The target is a pyridoxamine 5'-phosphate oxidase family protein.

Target sequence: MPPNDGFRALDRQECLRLLAKVPVGRVVYTQQALPAVLPVNFALDTDASVLLCTAAGSDLVRAIGGVVVAFEADEFDAENRSGWSVVVTGRAAVVSDPAERARLAQAAPRSWMPISDPVLVRIESEMVTGRELGLPRRLVAPPKQQPDG

Starting binder: SRLKNYLRQFLTLDQEEARKVAQKLIEDEDLTDEEIEELLIELFSLMLKEAREKGDKDKEVQTYIAAFNAARQAGFSRKRQDKIVEKVEELAQ

Computed backbone of the complex, before any changes:
């Protein structure tokens, strides 16, 4: 029996619908045996892979090469004490095939900041997990007064 | 007119053709933002309705993703993107 930690687990379809709504997430990867976290603009391809642009000379590009990474995105509403977090775990690689790069160009994220010598990175959505944060509506409903008249 | 030509195309598209048409209309310099919004809503509501009628959950999610991607690539604000996808869901019922 899983403990009640205030989260509801989301299925894959719910996770993907939530990821589609936000333009920024974070890549989590290992660099020289240390954890690294890089905020990135991203988009989903329709096969649910994560697409992001980064500089060709970046530490991220040097660290990936078909290795497994995590990608996380979230959205919180502090006023309603609610939100969600989704993690995609999968292999990350630079998209080097020109035909694949041309096909993905339309789905590629627009960077909020200029990127020198940009490359497209694709993270396969091999595992997608997510949690709805805050108090679930059904578990926290206030007690109803007995008479309704 | 140009709007009517796009709407006629939507009646005969499969999923791959619909994606290509969405890219075309986003790039069409003769369309206003309001016309692009209207066309995206019509296109993706038809695609979502078809996926729901067939019970194809994967295509439902794919359509949802494609609608957000198109609205974002059209340069619409996040608030406008949310409204577009809400309308897509409403019309697909």
């Amino acid at each position: 029996m899983p403990p009640n930690d205030g989260f509801r687990a989301l299925d894959r379809q719910e996770c993907l619908r939530l990821l589609a709504k936000v333009p920024v997430g974070r890549v989590v990867y290992t660099q020289q045996a240390l954890p690294a976290v890089l905020p990135v603009n991203f988009a989903l391809d329709t096969d649910a892979s994560v697409l992001l642009c980064t500089a060709a000379g970046s530490d991220l590009v040097r660290a990936i090469g078909g290795v497994v990474v995590a990608f996380e995105a979230d959205e919180f509403d502090a006023e309603n004490r609610s939100g969600w977090s989704v993690v995609v775990t999968g292999r990350a690689a630079v998209v080097s095939d020109p035909a694949e790069r041309a096909r993905l160009a339309q789905a590629a994220p627009r960077s909020w900041m200029p990127i020198s010598d940009p490359v497209l990175v694709r993270i396969e959505s091999e595992m997608v997990t997510g949690r709805e944060l805050g108090l679930p509506r059904r578990l926290v409903a206030p007690p109803k007064q007995q008479p309704d008249g | 007119s140009r709007l009517k030509n796009y709407l006629r195309q939507f009646l005969t598209l499969d999923q791959e053709e619909a994606r290509k048409v969405a890219q075309k209309l986003i790039e069409d310099e003769d369309l206003t933002d309001e016309e692009i919004e209207e066309l995206l809503i019509e296109l993706f509501s038809l695609m979502l309705k078809e996926a729901r009628e067939k019970g194809d959950k994967d295509k439902e999610v794919q359509t949802y993703i494609a609608a957000f991607n198109a609205a974002r690539q059209a340069g619409f604000s996040r608030k406008r993107q949310d409204k577009i996808v809400e309308k897509v869901e409403e019309l697909a019922q």

All structures and binding effects here are computed predictions, not measurements.

## Mutant 1: position 61

The starting binder, as the current lead, receives glutamine in place of Val61, which packs against the target's Gln13 and Leu16. The predicted effect on binding is very unfavorable, and the substitution is dropped. No reliable pose emerges, probably because a longer, polar side chain fits poorly against leucine.

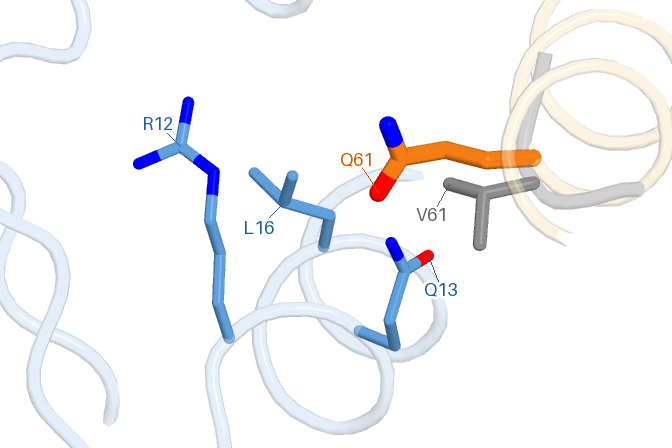
Glutamine (orange) in place of Val61 (gray), with target Arg12, Gln13 and Leu16 (blue). These views use one predicted model apiece and draw its polar contacts as dashes; the text goes by what most predictions agree on, which may be fewer bonds.

## Mutant 2: position 73

Methionine goes in place of Gln73, which hydrogen-bonds to the backbone of target Gln106. On this prediction, binding is about the same, and the lead stands. Methionine only grazes Gln106, while binder Arg78 gains a hydrogen bond to the backbone of target Lys21, perhaps compensating. Binder Arg52 also comes near the like-charged target Arg17.

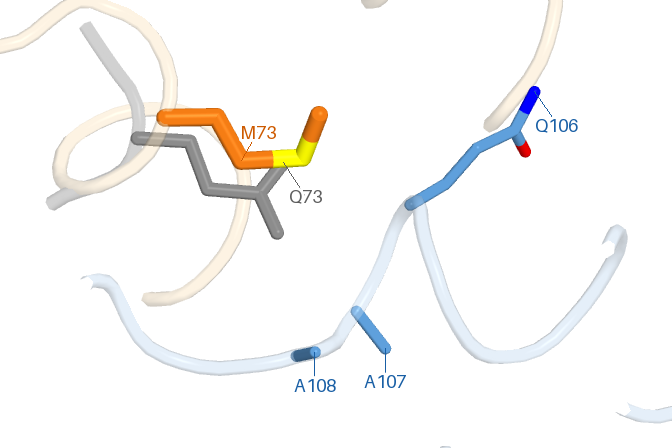
Methionine in place of Gln73, with target Gln106, Ala107 and Ala108.

## Mutant 3: positions 62, 64, 68, 72

This mutant has asparagine in place of Gln62, methionine of Tyr64, leucine of Phe68 and isoleucine of Arg72. The originals contact, respectively, the target's Thr46, Arg17, Ala20 with Lys21, and the Ala20 backbone. Predicted binding deteriorates sharply versus the current lead, which stays. The pose is uncertain; losing both aromatic rings and a hydrogen-bond donor may strip too much from one helix.

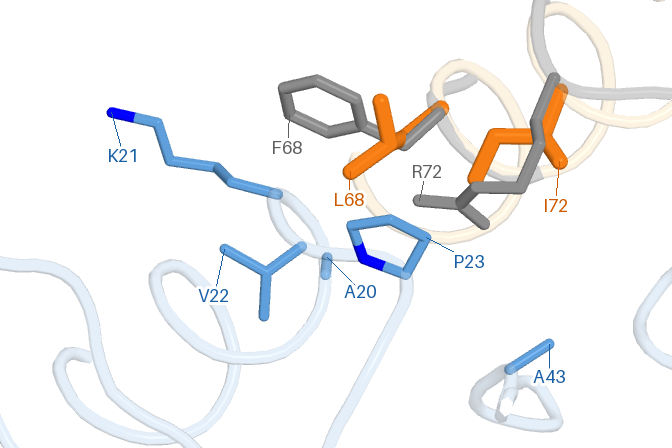
Isoleucine and leucine in place of Arg72 and Phe68, overlaid on the earlier pose near target Ala20 and Lys21.

## Mutant 4: positions 23, 68, 72, 73

Methionine goes in place of both Gln23, which grazes target Gln106, and Phe68, which packs on target Ala20 and Lys21. Tyrosine in place of Arg72 and aspartate in place of Gln73 alter residues bonded to the target's Ala20 and Gln106 backbones. Applied to the current lead, the set strongly disfavors modelled binding and is discarded. No dependable pose results. Positions 68 and 72 are again suspects, though neither is tested alone.

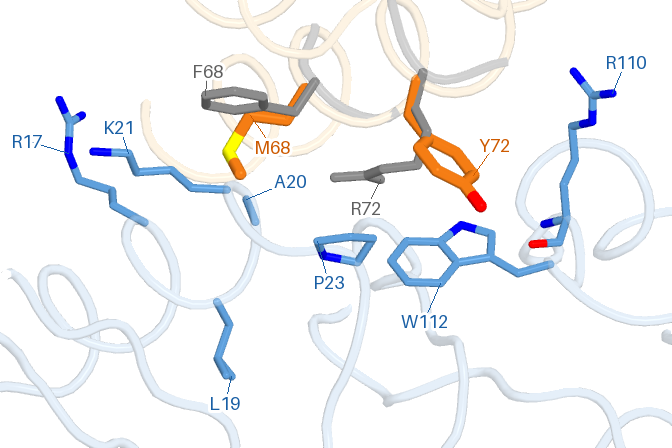
Tyrosine and methionine in place of Arg72 and Phe68, overlaid on the earlier pose near target Ala20, Lys21 and Pro23.

## Mutant 5: position 89

Glutamine goes in place of Glu89, the salt-bridge partner of target Arg17. Following this substitution, the predicted complex is about equally stable, so the lead is unchanged. Gln89 makes no lasting contact, but binder Lys57 now packs on target Gln13 and hydrogen-bonds to it through its own backbone. The bridge appears dispensable.

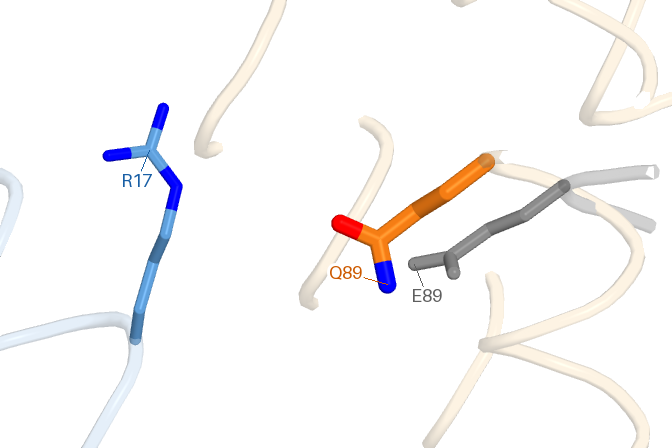
Glutamine in place of Glu89, with target Arg17.

## Mutant 6: positions 19, 66, 73, 78

Glutamate goes in place of both Arg19, which brushes target Ala107, and Gln73, bonded to the target's Gln106 backbone. Leucine stands in place of the noncontacting Ala66, and phenylalanine in place of Arg78, which salt-bridges target Glu75. Should these be adopted, the target is expected to be held more weakly, so the lead stays. The pose is unresolved; losing the bridge while adding negative charge may contribute.

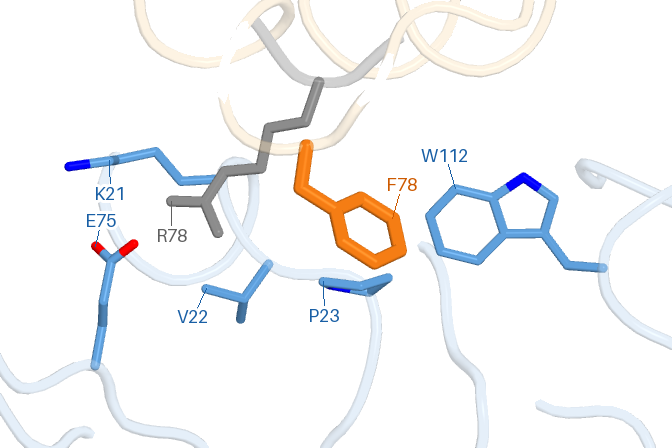
Phenylalanine in place of Arg78, with target Lys21, Pro23 and Glu75.

## Mutant 7: positions 57, 61, 62, 66

Leucine goes in place of Lys57, which grazes target Gln13, of Gln62, which packs on target Thr46, and of the noncontacting Ala66. Phenylalanine stands in place of Val61, against target Gln13 and Leu16. The predicted effect is strongly unfavorable, and none is kept. No convincing pose forms; crowding at position 61 is one possible cause.

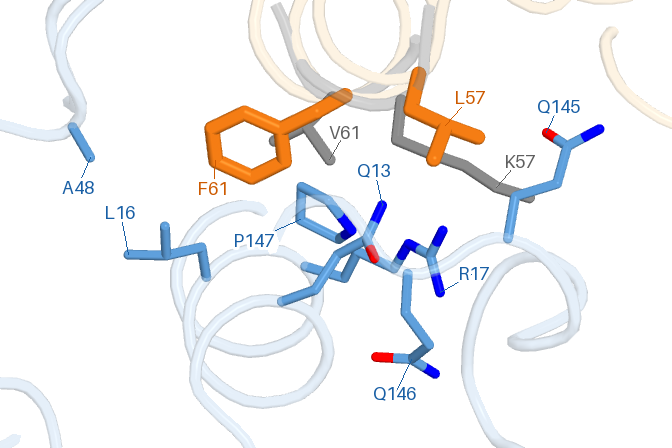
Phenylalanine and leucine in place of Val61 and Lys57, with target Gln13, Leu16 and Arg17.

## Mutant 8: positions 61, 64, 73, 78

This mutant has glutamine in place of Val61, glycine of Tyr64, isoleucine of Gln73 and histidine of Arg78. The originals touch, respectively, the target's Gln13 with Leu16, Arg17, Gln106 and Glu75. On this prediction, binding is much weaker, and the lead stands. There is no trustworthy pose. Gln61 could suffice to explain this, as in mutant 1, and glycine may also loosen the helix.

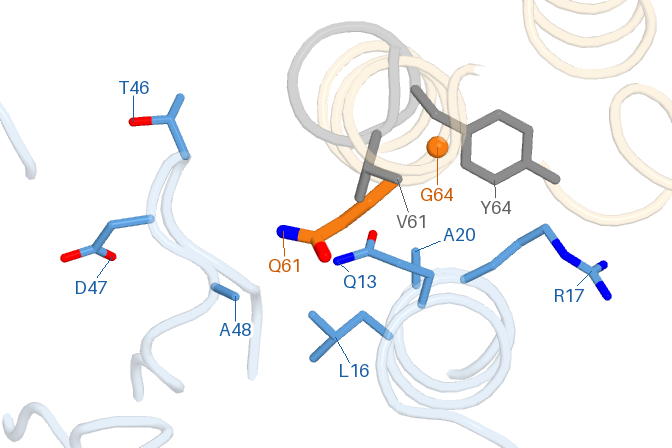
Glutamine and glycine in place of Val61 and Tyr64, with target Gln13, Leu16 and Arg17.

## Mutant 9: position 82

Tryptophan goes in place of Asp82, which lightly touches target Lys21. Predicted binding holds roughly steady versus the current lead, which is retained. The ring packs on Lys21, binder Arg72 bonds to the target's Ala107 backbone, and binder Gln73 packs on target Gln106. Binder Arg52 again approaches target Arg17, and repulsion may offset these gains.

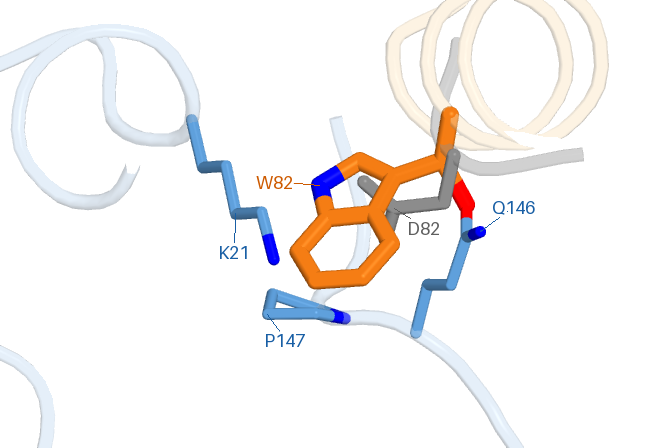
Tryptophan in place of Asp82, with target Lys21, Gln146 and Pro147.

## Mutant 10: position 52

Tryptophan goes in place of Arg52, which has no persistent target contact. Applied to the current lead, it favors predicted binding, and this mutant becomes the lead. Trp52 makes no persistent contact either, so contacts do not explain the gain. Removing a positive charge that can stray toward target Arg17 might help.

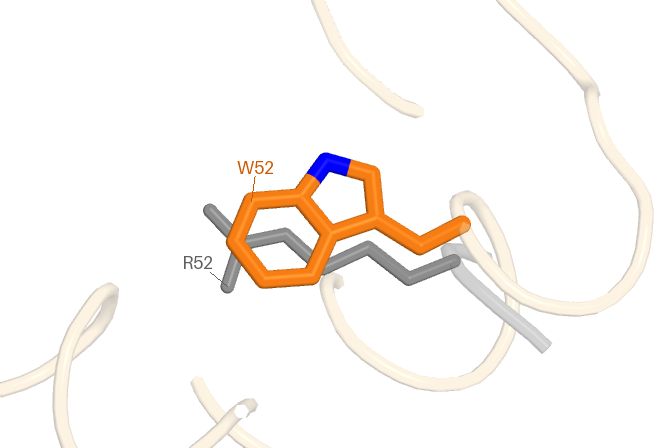
Tryptophan in place of Arg52, with no target residue close enough to draw.

## Mutant 11: positions 9, 28, 68, 75

This mutant has lysine in place of Gln9, asparagine of Asp28, tyrosine of Phe68 and glutamate of Gly75. Only Phe68 had stable contacts, with target Ala20 and Lys21. Following these substitutions, the modelled complex is far more stable, and all four enter the current lead.

Tyr68 keeps the ring's packing, Lys9 brushes target Asp45 and Thr46, and Asn28 makes no contact. The binder's new Glu75 packs against and salt-bridges target Arg110. Binder Arg2 also bonds to the target's Ala108 backbone, and binder Tyr6 packs on target Ala107. Engaging this loop plausibly drives the gain, though no substitution can be credited alone.

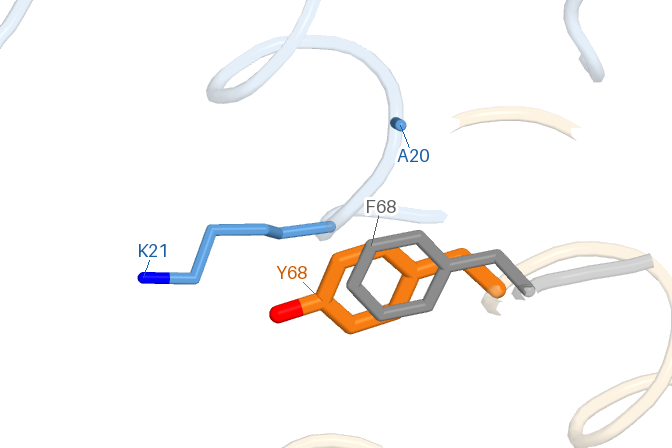
Tyrosine in place of Phe68, with target Ala20 and Lys21 and the old binder overlaid on the new pose.

## Mutant 12: positions 5, 58, 65, 78

Serine goes in place of Asn5 and glutamate in place of Asp58, which graze target Gln106 and Gln13 respectively. Phenylalanine stands in place of both Ile65, packed on target Leu44, and Arg78, which meets target Lys21 and Glu75. Should these be adopted, the target is predicted to be held far more weakly, so the lead stays. No clear pose emerges; crowding at Leu44 or the lost salt bridge could be responsible.

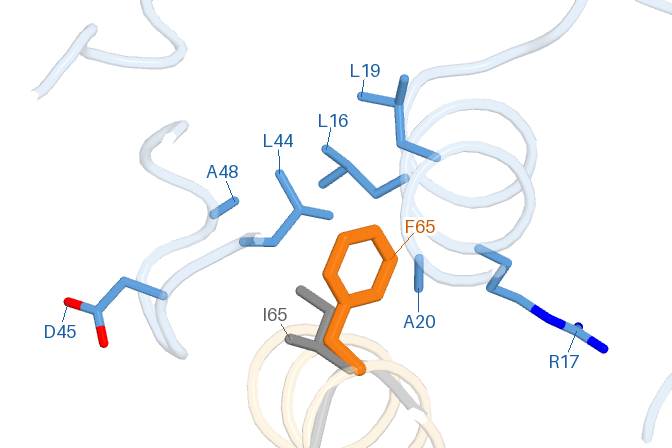
Phenylalanine in place of Ile65, overlaid on the earlier pose near target Leu16, Ala20 and Leu44.

## Mutant 13: positions 36, 52, 68, 75

Lysine goes in place of the noncontacting Ile36, with three reversions: arginine in place of Trp52, phenylalanine of Tyr68 and glycine of binder Glu75. In the current lead, these three touch the target's Pro143, Ala20 with Lys21, and Arg110 respectively. The predicted effect is very unfavorable, and the mutant is dropped.

The pose shifts, and Arg52 sits near target Arg17. Phe68 still packs and binder Ile65 reaches target Thr46, but the Arg110 bridge, the binder's Arg2 and Tyr6 contacts, and its Tyr64 hydrogen bond to Arg17 vanish. This suggests the reverted residues matter collectively, although Lys36 may contribute.

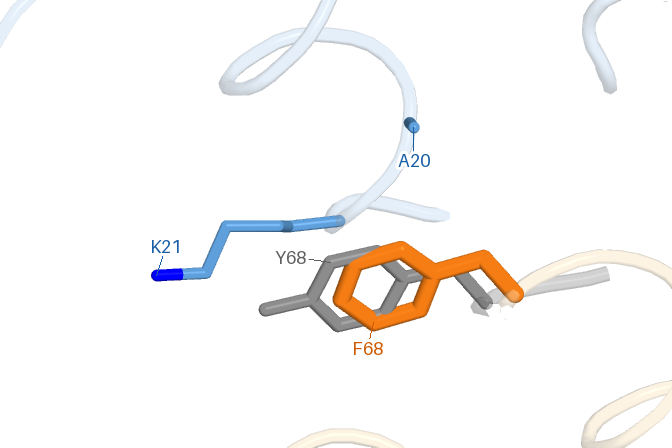
Phenylalanine in place of Tyr68, with target Ala20 and Lys21.

## Mutant 14: positions 9, 61, 68, 69

This mutant has histidine in place of Lys9, phenylalanine of Val61, glutamine of Tyr68 and isoleucine of Asn69. Lys9 brushes target Asp45 and Thr46, Val61 and Tyr68 pack along the target's Gln13 to Lys21 stretch, and Asn69 bonds to the target's Leu44 backbone. On this prediction, binding is much weaker, and the lead stands. The pose is undetermined, plausibly because central packing and a hydrogen bond are disturbed together.

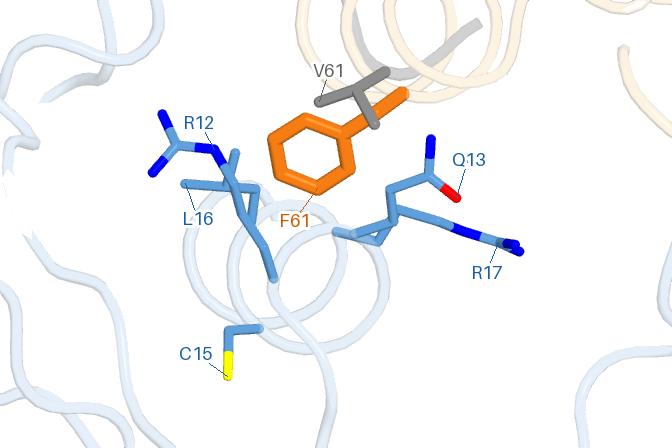
Phenylalanine in place of Val61, overlaid on the earlier pose near target Gln13 and Leu16.

## Mutant 15: position 73

Methionine again goes in place of Gln73, which now lightly touches target Gln106, Ala107 and Ala108. Predicted binding deteriorates versus the current lead, so glutamine stays. Met73 grazes only Gln106, and binder Tyr6 loses its packing on Ala107. Mutant 2 had no such contact to lose, which may explain its neutral result.

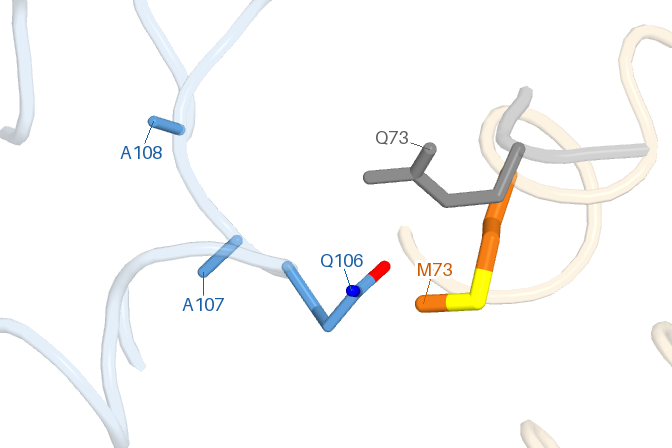
Methionine in place of Gln73, with target Gln106, Ala107 and Ala108.

## Mutant 16: positions 2, 6, 53, 68

This mutant has alanine in place of Arg2, tryptophan of Tyr6, lysine of Glu53 and glutamate of Tyr68. The originals meet, respectively, the target's Ala108 backbone, Ala107, Gln146 with Pro147 (faintly), and Ala20 with Lys21. Applied to the current lead, the set strongly disfavors modelled binding and is discarded. Ala2 and Lys53 lose contact, while Trp6 packs on target Gln106 instead. Glu68 still packs and salt-bridges Lys21, apparently too little to offset the losses.

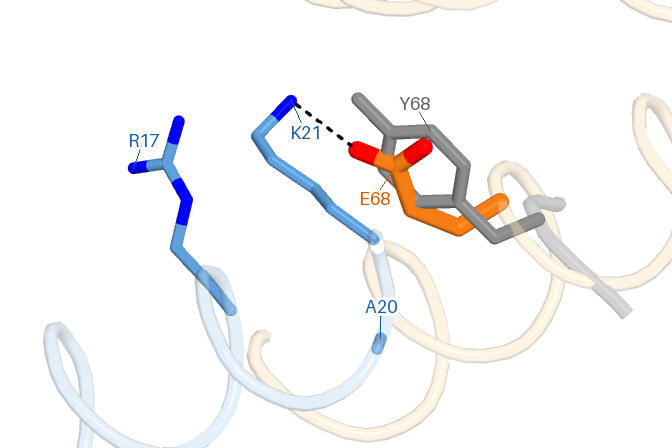
Glutamate in place of Tyr68, with target Arg17, Ala20 and Lys21.

## Mutant 17: position 61

Tryptophan goes in place of Val61, which rests on target Gln13 and Leu16. Following this substitution, the predicted complex is much less stable, and valine stays. Trp61 packs on target Leu16, Thr46 and Ala48 but leaves Gln13, and binder Arg2 loses its bond to target Ala108. The bulky ring probably disturbs how the binder sits.

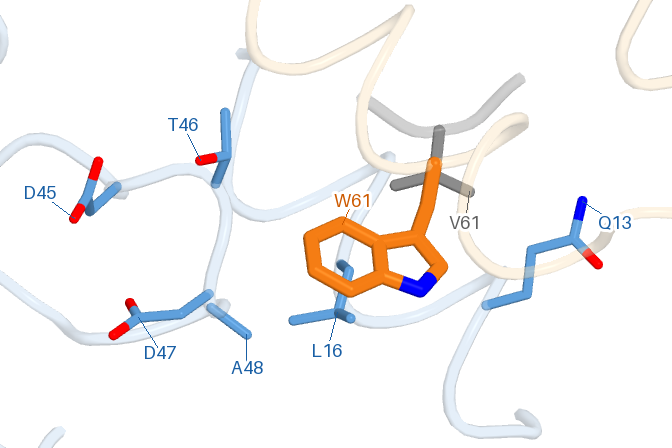
Tryptophan in place of Val61, with target Gln13, Leu16, Thr46 and Ala48.

## What the predictions favor

The best design is mutant 11, carrying Lys9, Asn28, Trp52, Tyr68 and Glu75, and predicted to bind far better than the starting binder.

Final binder: SRLKNYLRKFLTLDQEEARKVAQKLIENEDLTDEEIEELLIELFSLMLKEAWEKGDKDKEVQTYIAAYNAARQAEFSRKRQDKIVEKVEELAQ

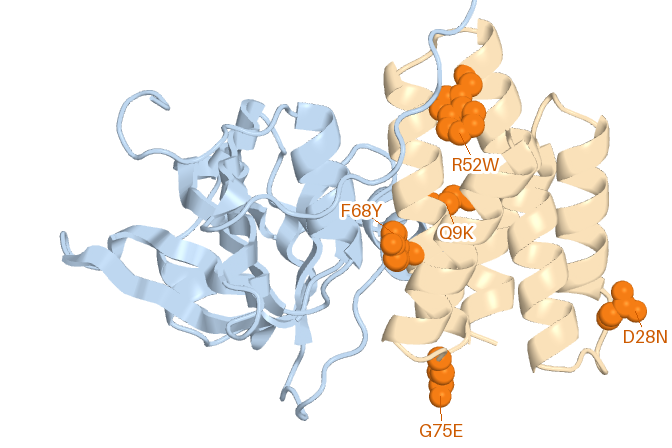
The final complex, with the target pale blue, the binder pale orange and changed side chains as orange spheres.

The predictions favor a binder whose fourth helix carries the interface. Its position 61 needs a compact hydrophobic side chain against target Gln13 and Leu16, since glutamine and tryptophan each fare badly alone. Binder Ile65 packs on target Leu44, and aromatic rings at binder positions 64 and 68 cover target Arg17, Ala20 and Lys21. Binder Asn69 and Arg72 donate hydrogen bonds to the target's backbone. Evidence for these five positions comes only from combined substitutions.

Around that core, the models favor an acid at binder position 75 facing target Arg110, and binder Arg78 facing the target's own Glu75. Binder Arg2 and Tyr6 hold the target loop at Ala107 and Ala108, where binder Gln73 is preferable to methionine, and binder Trp52 lies on target Pro143. Binder positions 82 and 89 appear more forgiving. The predictions argue against bulk or polarity at binder position 61, arginine at 52, and trading the central rings and backbone hydrogen bonds for new contacts.